Mutating a nanobody against a LuxR family transcriptional regulator

The target is a LuxR family transcriptional regulator from an Enterorhabdus species: MLGEIGSQAEAGASTAGSADQLRLQCEAIANTYLLSKREAEVMFFLARGFKSSYVQEKLYVSEGTAKTHIRHIYRKLDVHSQQQLMRLVGTVEL

The starting nanobody, numbered sequentially rather than by an antibody scheme, is: EVQLVESGGGLVQAGGSLRLSCVASGIRVQLARMAWYRQPPGNERDWVATIWLRILEYADSVKGRFTVSRDNAKNTLYLQMNSLEPEDTATYYCWDRVRRIWGQGTLVTVSS

Predicted complex (target, then binder):
């Protein structure tokens, strides 16, 4: 079966690397709590420890826009800090 | 599309026990903010219990008798009801807070 397995798919299927697992965990949270597409992108940066300034740079958004996304994410997830968000993401069972 | 389907209701004598199930699709019960409510005949829906992550809360009237749990592999929420009283007679509903979706309900009748 596996003919094609393409090693890349196997890595996702057998033992996800830390980043792959985190991405799937964030996707599950985004779906559960109805984050918008943009909010999901921002949350994935936050879950990896990046701060608002990195979000601004990578997504080409203003400081105000980034802070608004972060505030909405925190409200939807009922978390009050990035540490709480990272802990929540880490609890997701895949 | 999210659907919630309750089952397990029926007729039981006072003092008895019953376990209700709520099978969910379209959401993960592991992460969802979910609750059980009940609607006694002729009355409004009353909150029974809430489960979210590791946080469990119960209405005073059911504390010590009812327990909420879930089975993530089956994506199912449970309500174990012990020491049932006639006042527990109601249609029981599971509810998803984020999407504000109710299940169809399952009727529990507790006879004296």
């Amino acid at each position: 079966m596996l003919g094609e397995i393409g090693s890349q798919a196997e890595a996702g299927a057998s033992t996800a690397g830390s980043a792959d697992q985190l991405r799937l965990q964030c996707e599950a949270i985004a779906n559960t709590y109805l984050l918008s597409k943009r909010e999901a992108e921002v949350m994935f940066f936050l879950a990896r420890g990046f701060k608002s300034s990195y979000v601004q740079e990578k997504l080409y958004v203003s400081e105000g826009t980034a802070k608004t996304h972060i505030r909405h994410i925190y409200r939807k997830l009922d978390v009050h800090s990035q540490q709480q968000l990272m802990r929540l993401v880490g609890t997701v069972e895949l | 599309e999210v659907q919630l389907v309750e089952s397990g209701g029926g007729l039981v004598q006072a003092g008895g026990s019953l376990r209700l199930s709520c099978v969910a699709s379209g959401i993960r019960v592991q992460l969802a903010r979910m609750a059980w409510y009940r609607q006694p005949p002729g009355n409004e829906r009353d909150w029974v219990a809430t489960i979210w992550l590791r946080i469990l809360e119960y209405a005073d009237s059911v504390k010590g008798r009812f327990t909420v749990s879930r089975d993530n592999a089956k994506n199912t929420l449970y309500l174990q009801m012990n020491s049932l009283e006639p006042e527990d007679t109601a249609t029981y509903y599971c509810w998803d807070r984020v999407r504000r979706i109710w299940g169809q309900g399952t009727l529990v009748t507790v006879s004296s």

All structures and binding effects described here are computed predictions, not measurements.

1. Mutating the starting nanobody with L31F, R33K and V98A is predicted to impair binding severely. Originally, binder L31 in CDR1 nestles among target A28, I29, T32 and V92, V98 in CDR3 rests on target Y33 and L34, and R33 only grazes the target. The mutant cannot be placed reliably. An oversized phenylalanine or undersized alanine could spoil the fit, but the effects cannot be separated. The starting design remains the baseline.

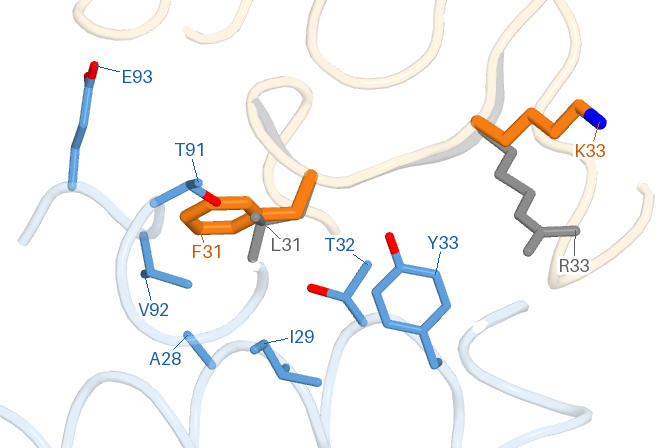
L31F and R33K are overlaid on the earlier pose near target I29, T32, Y33 and V92, with old side chains gray, new ones orange and target residues blue. Here and below, any dashes link polar atoms that lie close in one sampled model; the text follows the consensus of the predictions, so the two can differ.

2. The combination L31I, R54K and I55S is expected to enhance affinity. Binder I31 retains the packing against target I29, T32 and V92 and the backbone hydrogen bond to Y33, while trading contact with A28 for packing on Y33. Isoleucine branches closer to the backbone than leucine and may suit this largely nonpolar patch better. The two CDR2 positions make no lasting contact before or after, though they could contribute indirectly. All three mutations enter the baseline.

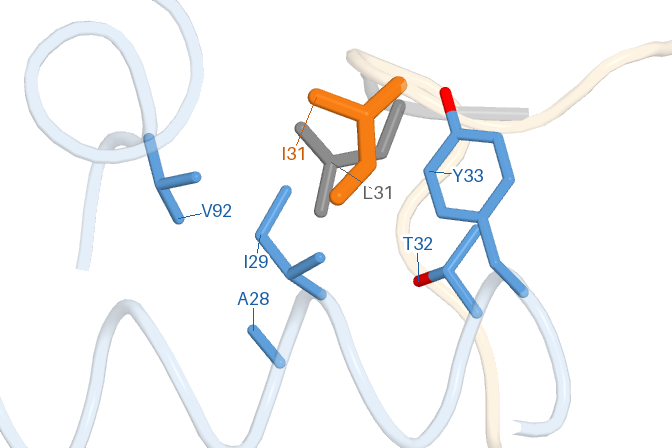
L31I is shown with target A28, I29, T32, Y33 and V92.

3. Together, Q30R, I31L and R99F are predicted to destabilize the complex greatly. In the baseline, binder Q30 hydrogen-bonds to the backbone of target T91 and E93, and binder R99 to that of N31 and T32. Arginine may be too long to reproduce the glutamine's bonds, and phenylalanine has no side-chain donor. With no dependable pose, these explanations remain tentative, and the baseline stands.

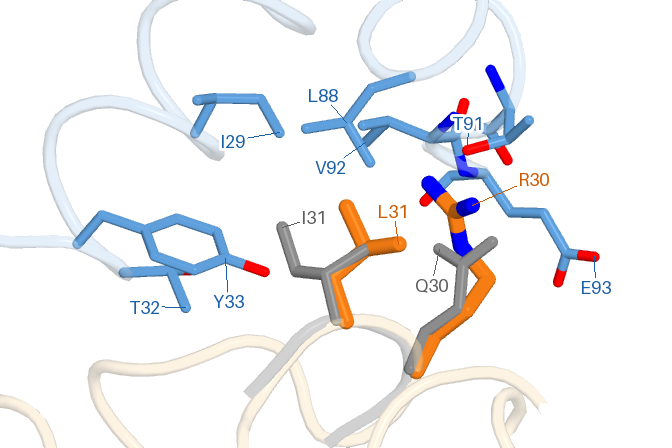
I31L and Q30R are overlaid on the earlier pose beside target I29, Y33, T91, V92 and E93.

4. A design carrying G26D, R28W and I31P is expected to reduce affinity sharply. All three CDR1 positions previously touch the target: G26 bonds through its backbone to target N31, R28 reaches target A28, E93 and L94, and I31 occupies the nonpolar patch. Proline lacks a backbone NH and restricts the loop, while replacing glycine removes flexibility. Either could distort CDR1, but the mutant's placement is too uncertain to tell. None is kept.

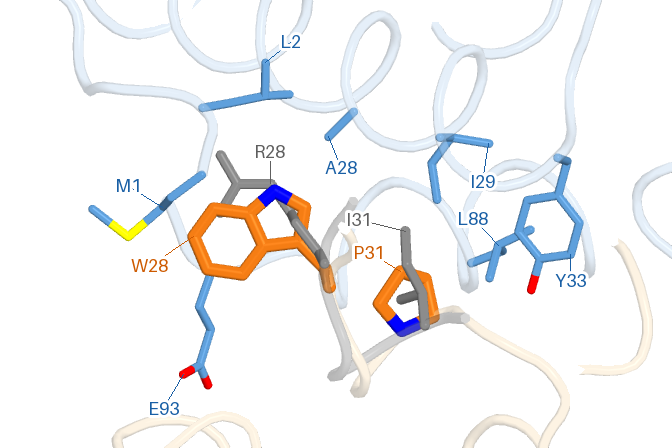
I31P and R28W appear with target A28, I29, Y33, L88 and E93.

5. With G26H, I31V and V98G, the prediction is again for severely impaired binding, and no reliable pose emerges. Valine is one carbon shorter than isoleucine, and glycine removes the side chain that lay on target Y33 and L34, so less nonpolar surface is probably buried. Histidine may also disturb the backbone bond from binder position 26 to target N31. The baseline is unchanged.

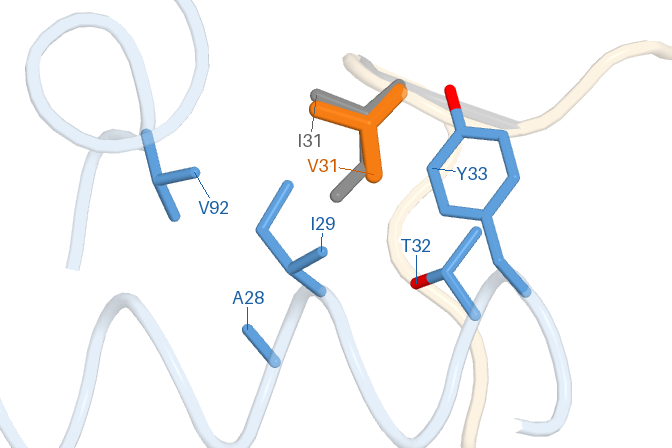
I31V is overlaid on the earlier pose among target A28, I29, T32, Y33 and V92.

6. Pairing W52N with R99F is predicted to destabilize the complex. Binder W52 in CDR2 hydrogen-bonds to target Y33 and lies against D78, whereas the smaller asparagine holds neither contact. Binder F99 packs on target T32 and L34 but gives up the arginine's hydrogen bonds, and binder G26 loses its bond to N31. Binder R33 gains packing on target Y33 and a bond to the K76 backbone, apparently too little compensation. The pair is discarded.

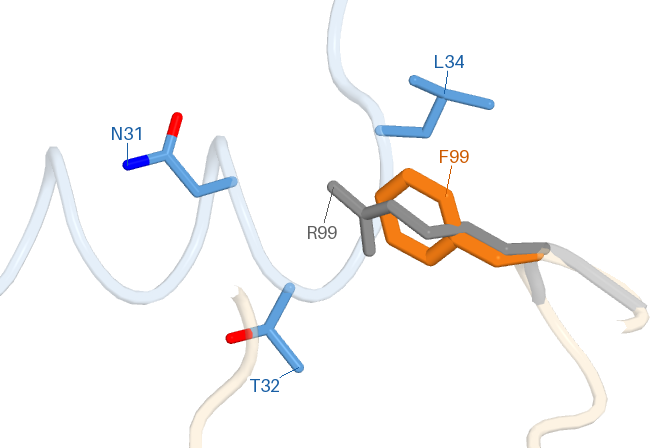
R99F is shown beside target N31, T32 and L34.

7. Combining R28T with W52N is predicted to improve binding. Binder T28 gives up the arginine's contacts with target A28, E93 and L94 and instead bonds through its backbone to target T32, against which binder I27 now packs. The W52 contacts disappear as before, and binder R33 again engages target Y33 and K76. Since designs 6 and 7 share W52N, the difference lies in its partner mutation. A compact threonine may let CDR1 settle closer to the target helix. This design becomes the baseline.

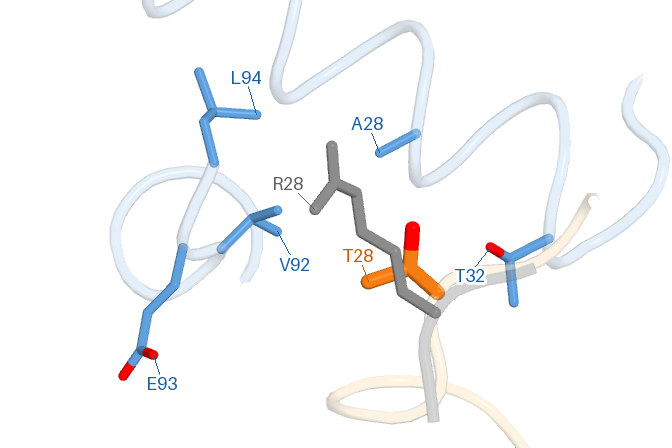
R28T appears with target A28, T32, V92, E93 and L94.

8. Introducing T28Y, Q30W and R99S is expected to reduce affinity greatly. The resulting pose is unreliable, but two large rings now stand where binder T28 approached target T32 and Q30 bonded to the T91 and E93 backbone, so crowding is plausible. Serine is also probably too short to replace binder R99 against target N31 and L34. The baseline is retained.

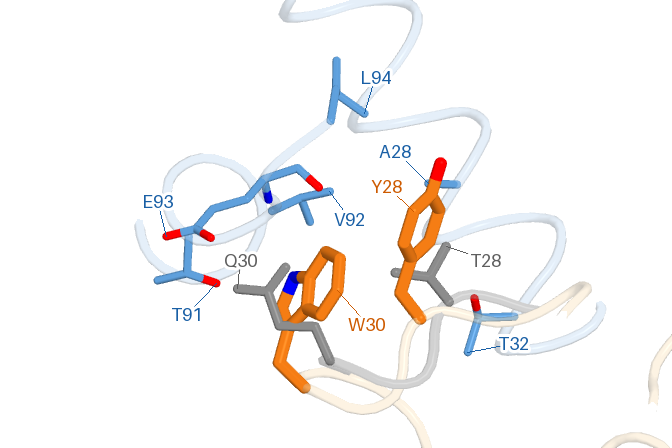
Q30W and T28Y are shown near target A28, T32, T91, V92 and E93.

9. The mutations Q30S, K54S and R99K are predicted to destabilize the complex substantially. Binder S30 loses both of the glutamine's hydrogen bonds and only brushes target V92 and E93. In the current baseline, binder K54 forms a salt bridge with target D78 and bonds to its backbone, and serine does neither. Binder K99 preserves the contacts with target N31 and L34 and adds T32, which points toward the two short serines as the likelier cause. Binder I27 also leaves target T32, and R33 loses its bond to K76. Nothing is carried forward.

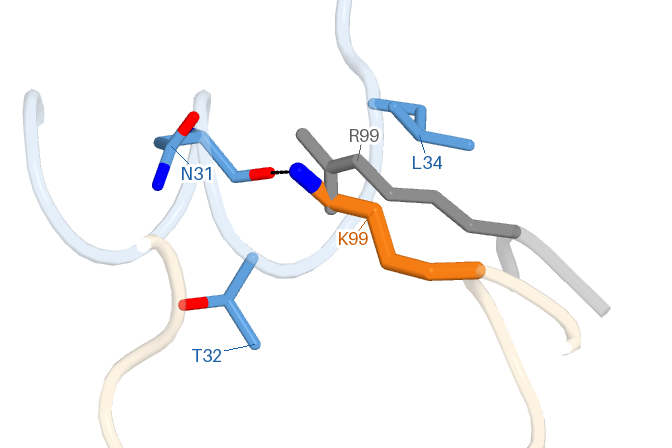
R99K is shown against target N31, T32 and L34.

10. A large loss of affinity is expected for I27S with I31F, and the model finds no trustworthy pose. Serine removes the nonpolar side chain that binder I27 lays on target T32. Phenylalanine at binder position 31, as in design 1, may be too bulky for the space between target I29, T32, Y33 and V92, although it is never tested alone. The baseline stays.

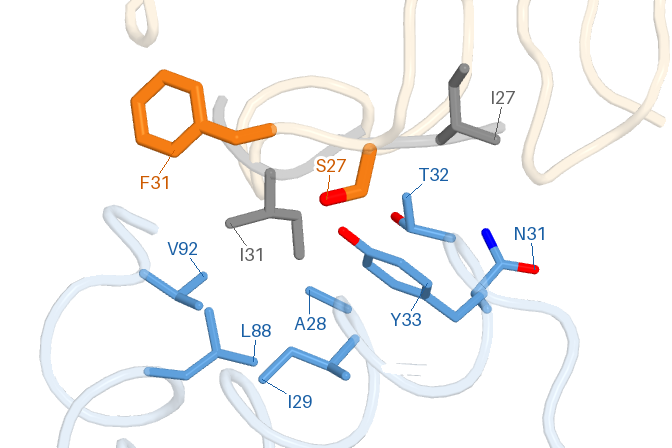
I31F and I27S are overlaid on the earlier pose near target I29, T32, Y33 and V92.

11. Changing the baseline by G26A and T28F is predicted to impair binding drastically. Both positions bond through their backbones, to target N31 and T32 respectively. Such bonds depend on loop shape, which losing a glycine or adding a large ring could alter. No credible pose is available to check this, and both mutations are dropped.

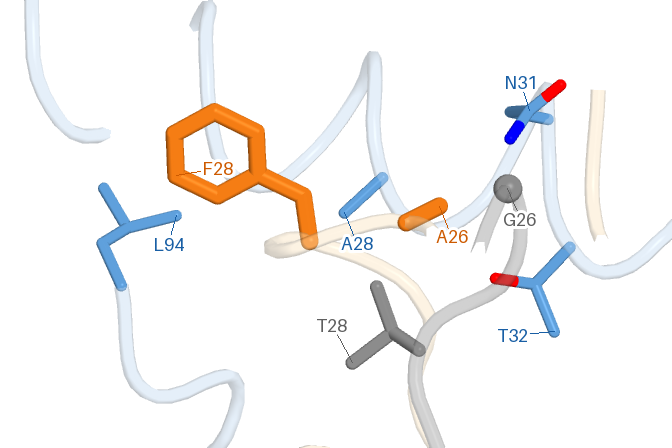
T28F and G26A are overlaid on the earlier pose beside target A28, N31, T32 and L94.

12. The set T28A, L53Y and R99K is expected to reduce affinity strongly. Yet binder A28 keeps the backbone bond to target T32, and K99 keeps the contacts with target N31 and L34. Binder Y53 in CDR2 packs on target L88, as leucine did, and adds hydrogen bonds to the backbone of L77 and D78. These contacts do not explain the outcome. The baseline is unchanged.

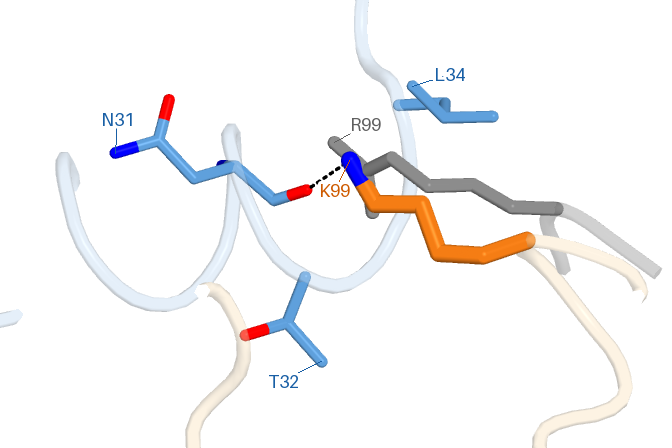
R99K appears beside target N31, T32 and L34.

13. When T28I accompanies K54T, the complex is predicted to be destabilized. Binder I28 maintains the backbone bond to target T32 and adds packing on target A28. Binder T54, short and uncharged, loses both the salt bridge and the hydrogen bond to target D78. That loss is the more evident explanation, though neither mutation is isolated, and neither is adopted.

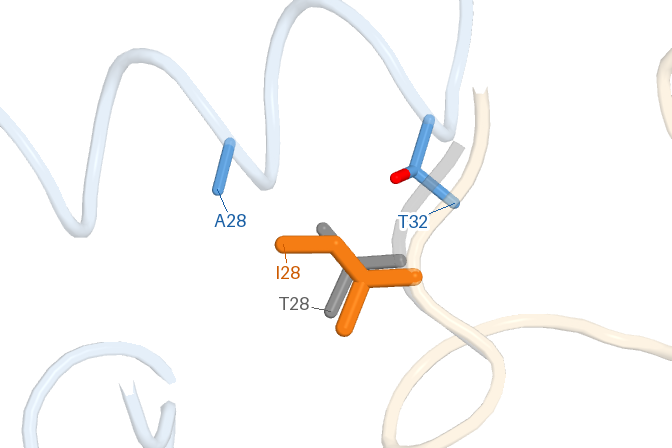
T28I is shown with target A28 and T32.

14. Three CDR3 mutations, R97K, R99F and R100K, are predicted to stabilize the complex. Binder F99 exchanges the arginine's bond to the target N31 backbone for packing across N31, T32 and L34. Positions 97 and 100 have no persistent contact before or after, while binder L53 leaves target L88 and V98 leaves target L34. The flat ring may cover this surface well, but R99F also appears in the unfavorable designs 3 and 6, so any benefit may depend on the surrounding sequence. All three join the baseline.

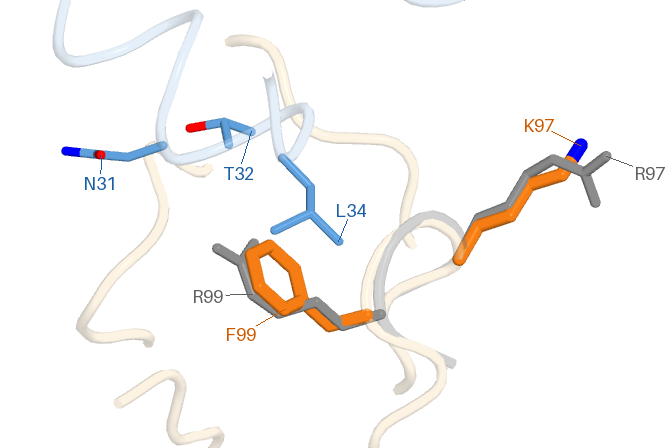
R99F and R97K are shown, along with target N31, T32 and L34.

15. Applying Q30R, I31L and F99R is predicted to impair binding severely, leaving no reliable pose. The mutations replace the glutamine bonded to target T91 and E93, the isoleucine against Y33 and the ring on L34. Design 3 shares Q30R and I31L and fares similarly with phenylalanine at position 99. Because the starting design accommodates L31, suspicion falls mainly on Q30R. The baseline holds.

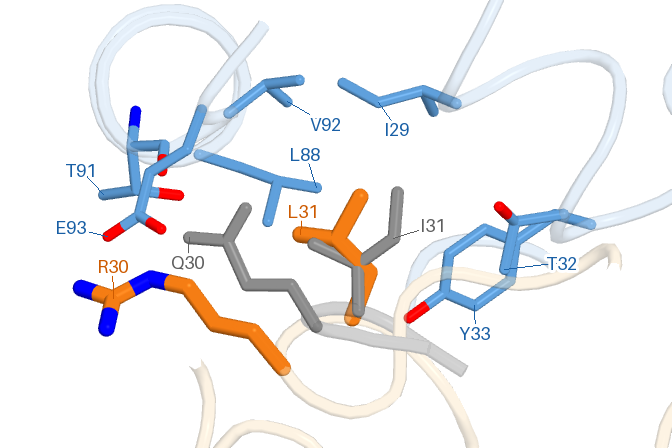
I31L and Q30R appear with target I29, Y33, T91, V92 and E93.

16. For T28I, M34L and K54T, affinity is expected to fall steeply. As in design 13, binder I28 gains packing on target A28 while T54 loses hold of D78. Binder position 34 in CDR1 makes no steady contact as either residue. The larger penalty here could reflect altered packing within the nanobody or the different baseline, but the contacts do not account for it. These mutations are not kept.

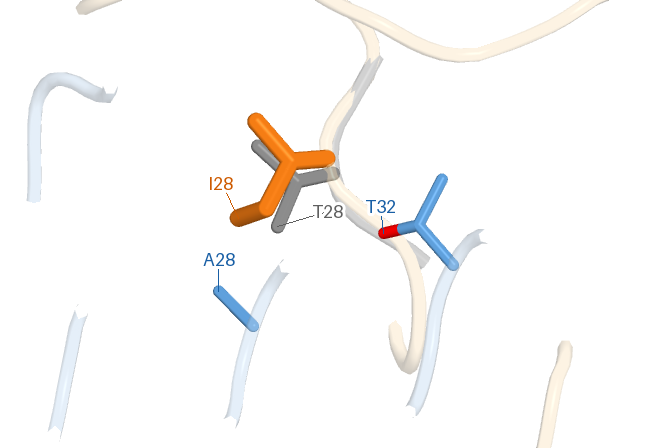
T28I is shown next to target A28 and T32.

Design 14 is the best overall, with a confidently modelled interface and far better predicted binding than the starting nanobody. It carries R28T, L31I, W52N, R54K, I55S, R97K, R99F and R100K: EVQLVESGGGLVQAGGSLRLSCVASGITVQIARMAWYRQPPGNERDWVATINLKSLEYADSVKGRFTVSRDNAKNTLYLQMNSLEPEDTATYYCWDKVFKIWGQGTLVTVSS

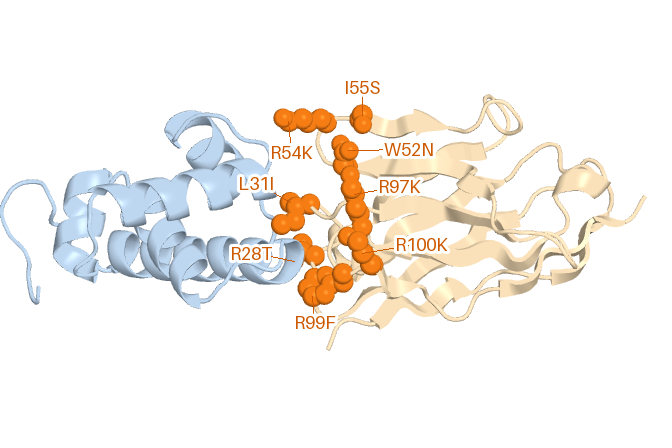
The final complex is shown with the target pale blue, the binder pale orange and side chains that differ from the start as orange spheres.

The predictions favor a binder whose CDR1 fits closely against the target helix bearing T32 and Y33. At its center is a medium-sized aliphatic residue at binder position 31, preferably isoleucine, packed among target I29, T32, Y33 and V92. Beside it, nonpolar I27 and compact T28 engage target T32, while Q30 has the reach and polarity to bond to the backbone of target T91 and E93. Framework N72 also bonds to target E93.

Around this core, the favored design uses long, positive side chains, with binder R33 reaching target Y33 and the K76 backbone, and K54 pairing with target D78. CDR3 supplies nonpolar cover, with V98 on target Y33 and, in this sequence context, F99 across N31, T32 and L34.

The predictions disfavor designs with aromatic residues at binder positions 28, 30 or 31, proline at 31, replacements for G26 or Q30, smaller residues at 98, or short neutral residues at 54. Because every design changes several residues at once, these preferences are inferences from combinations.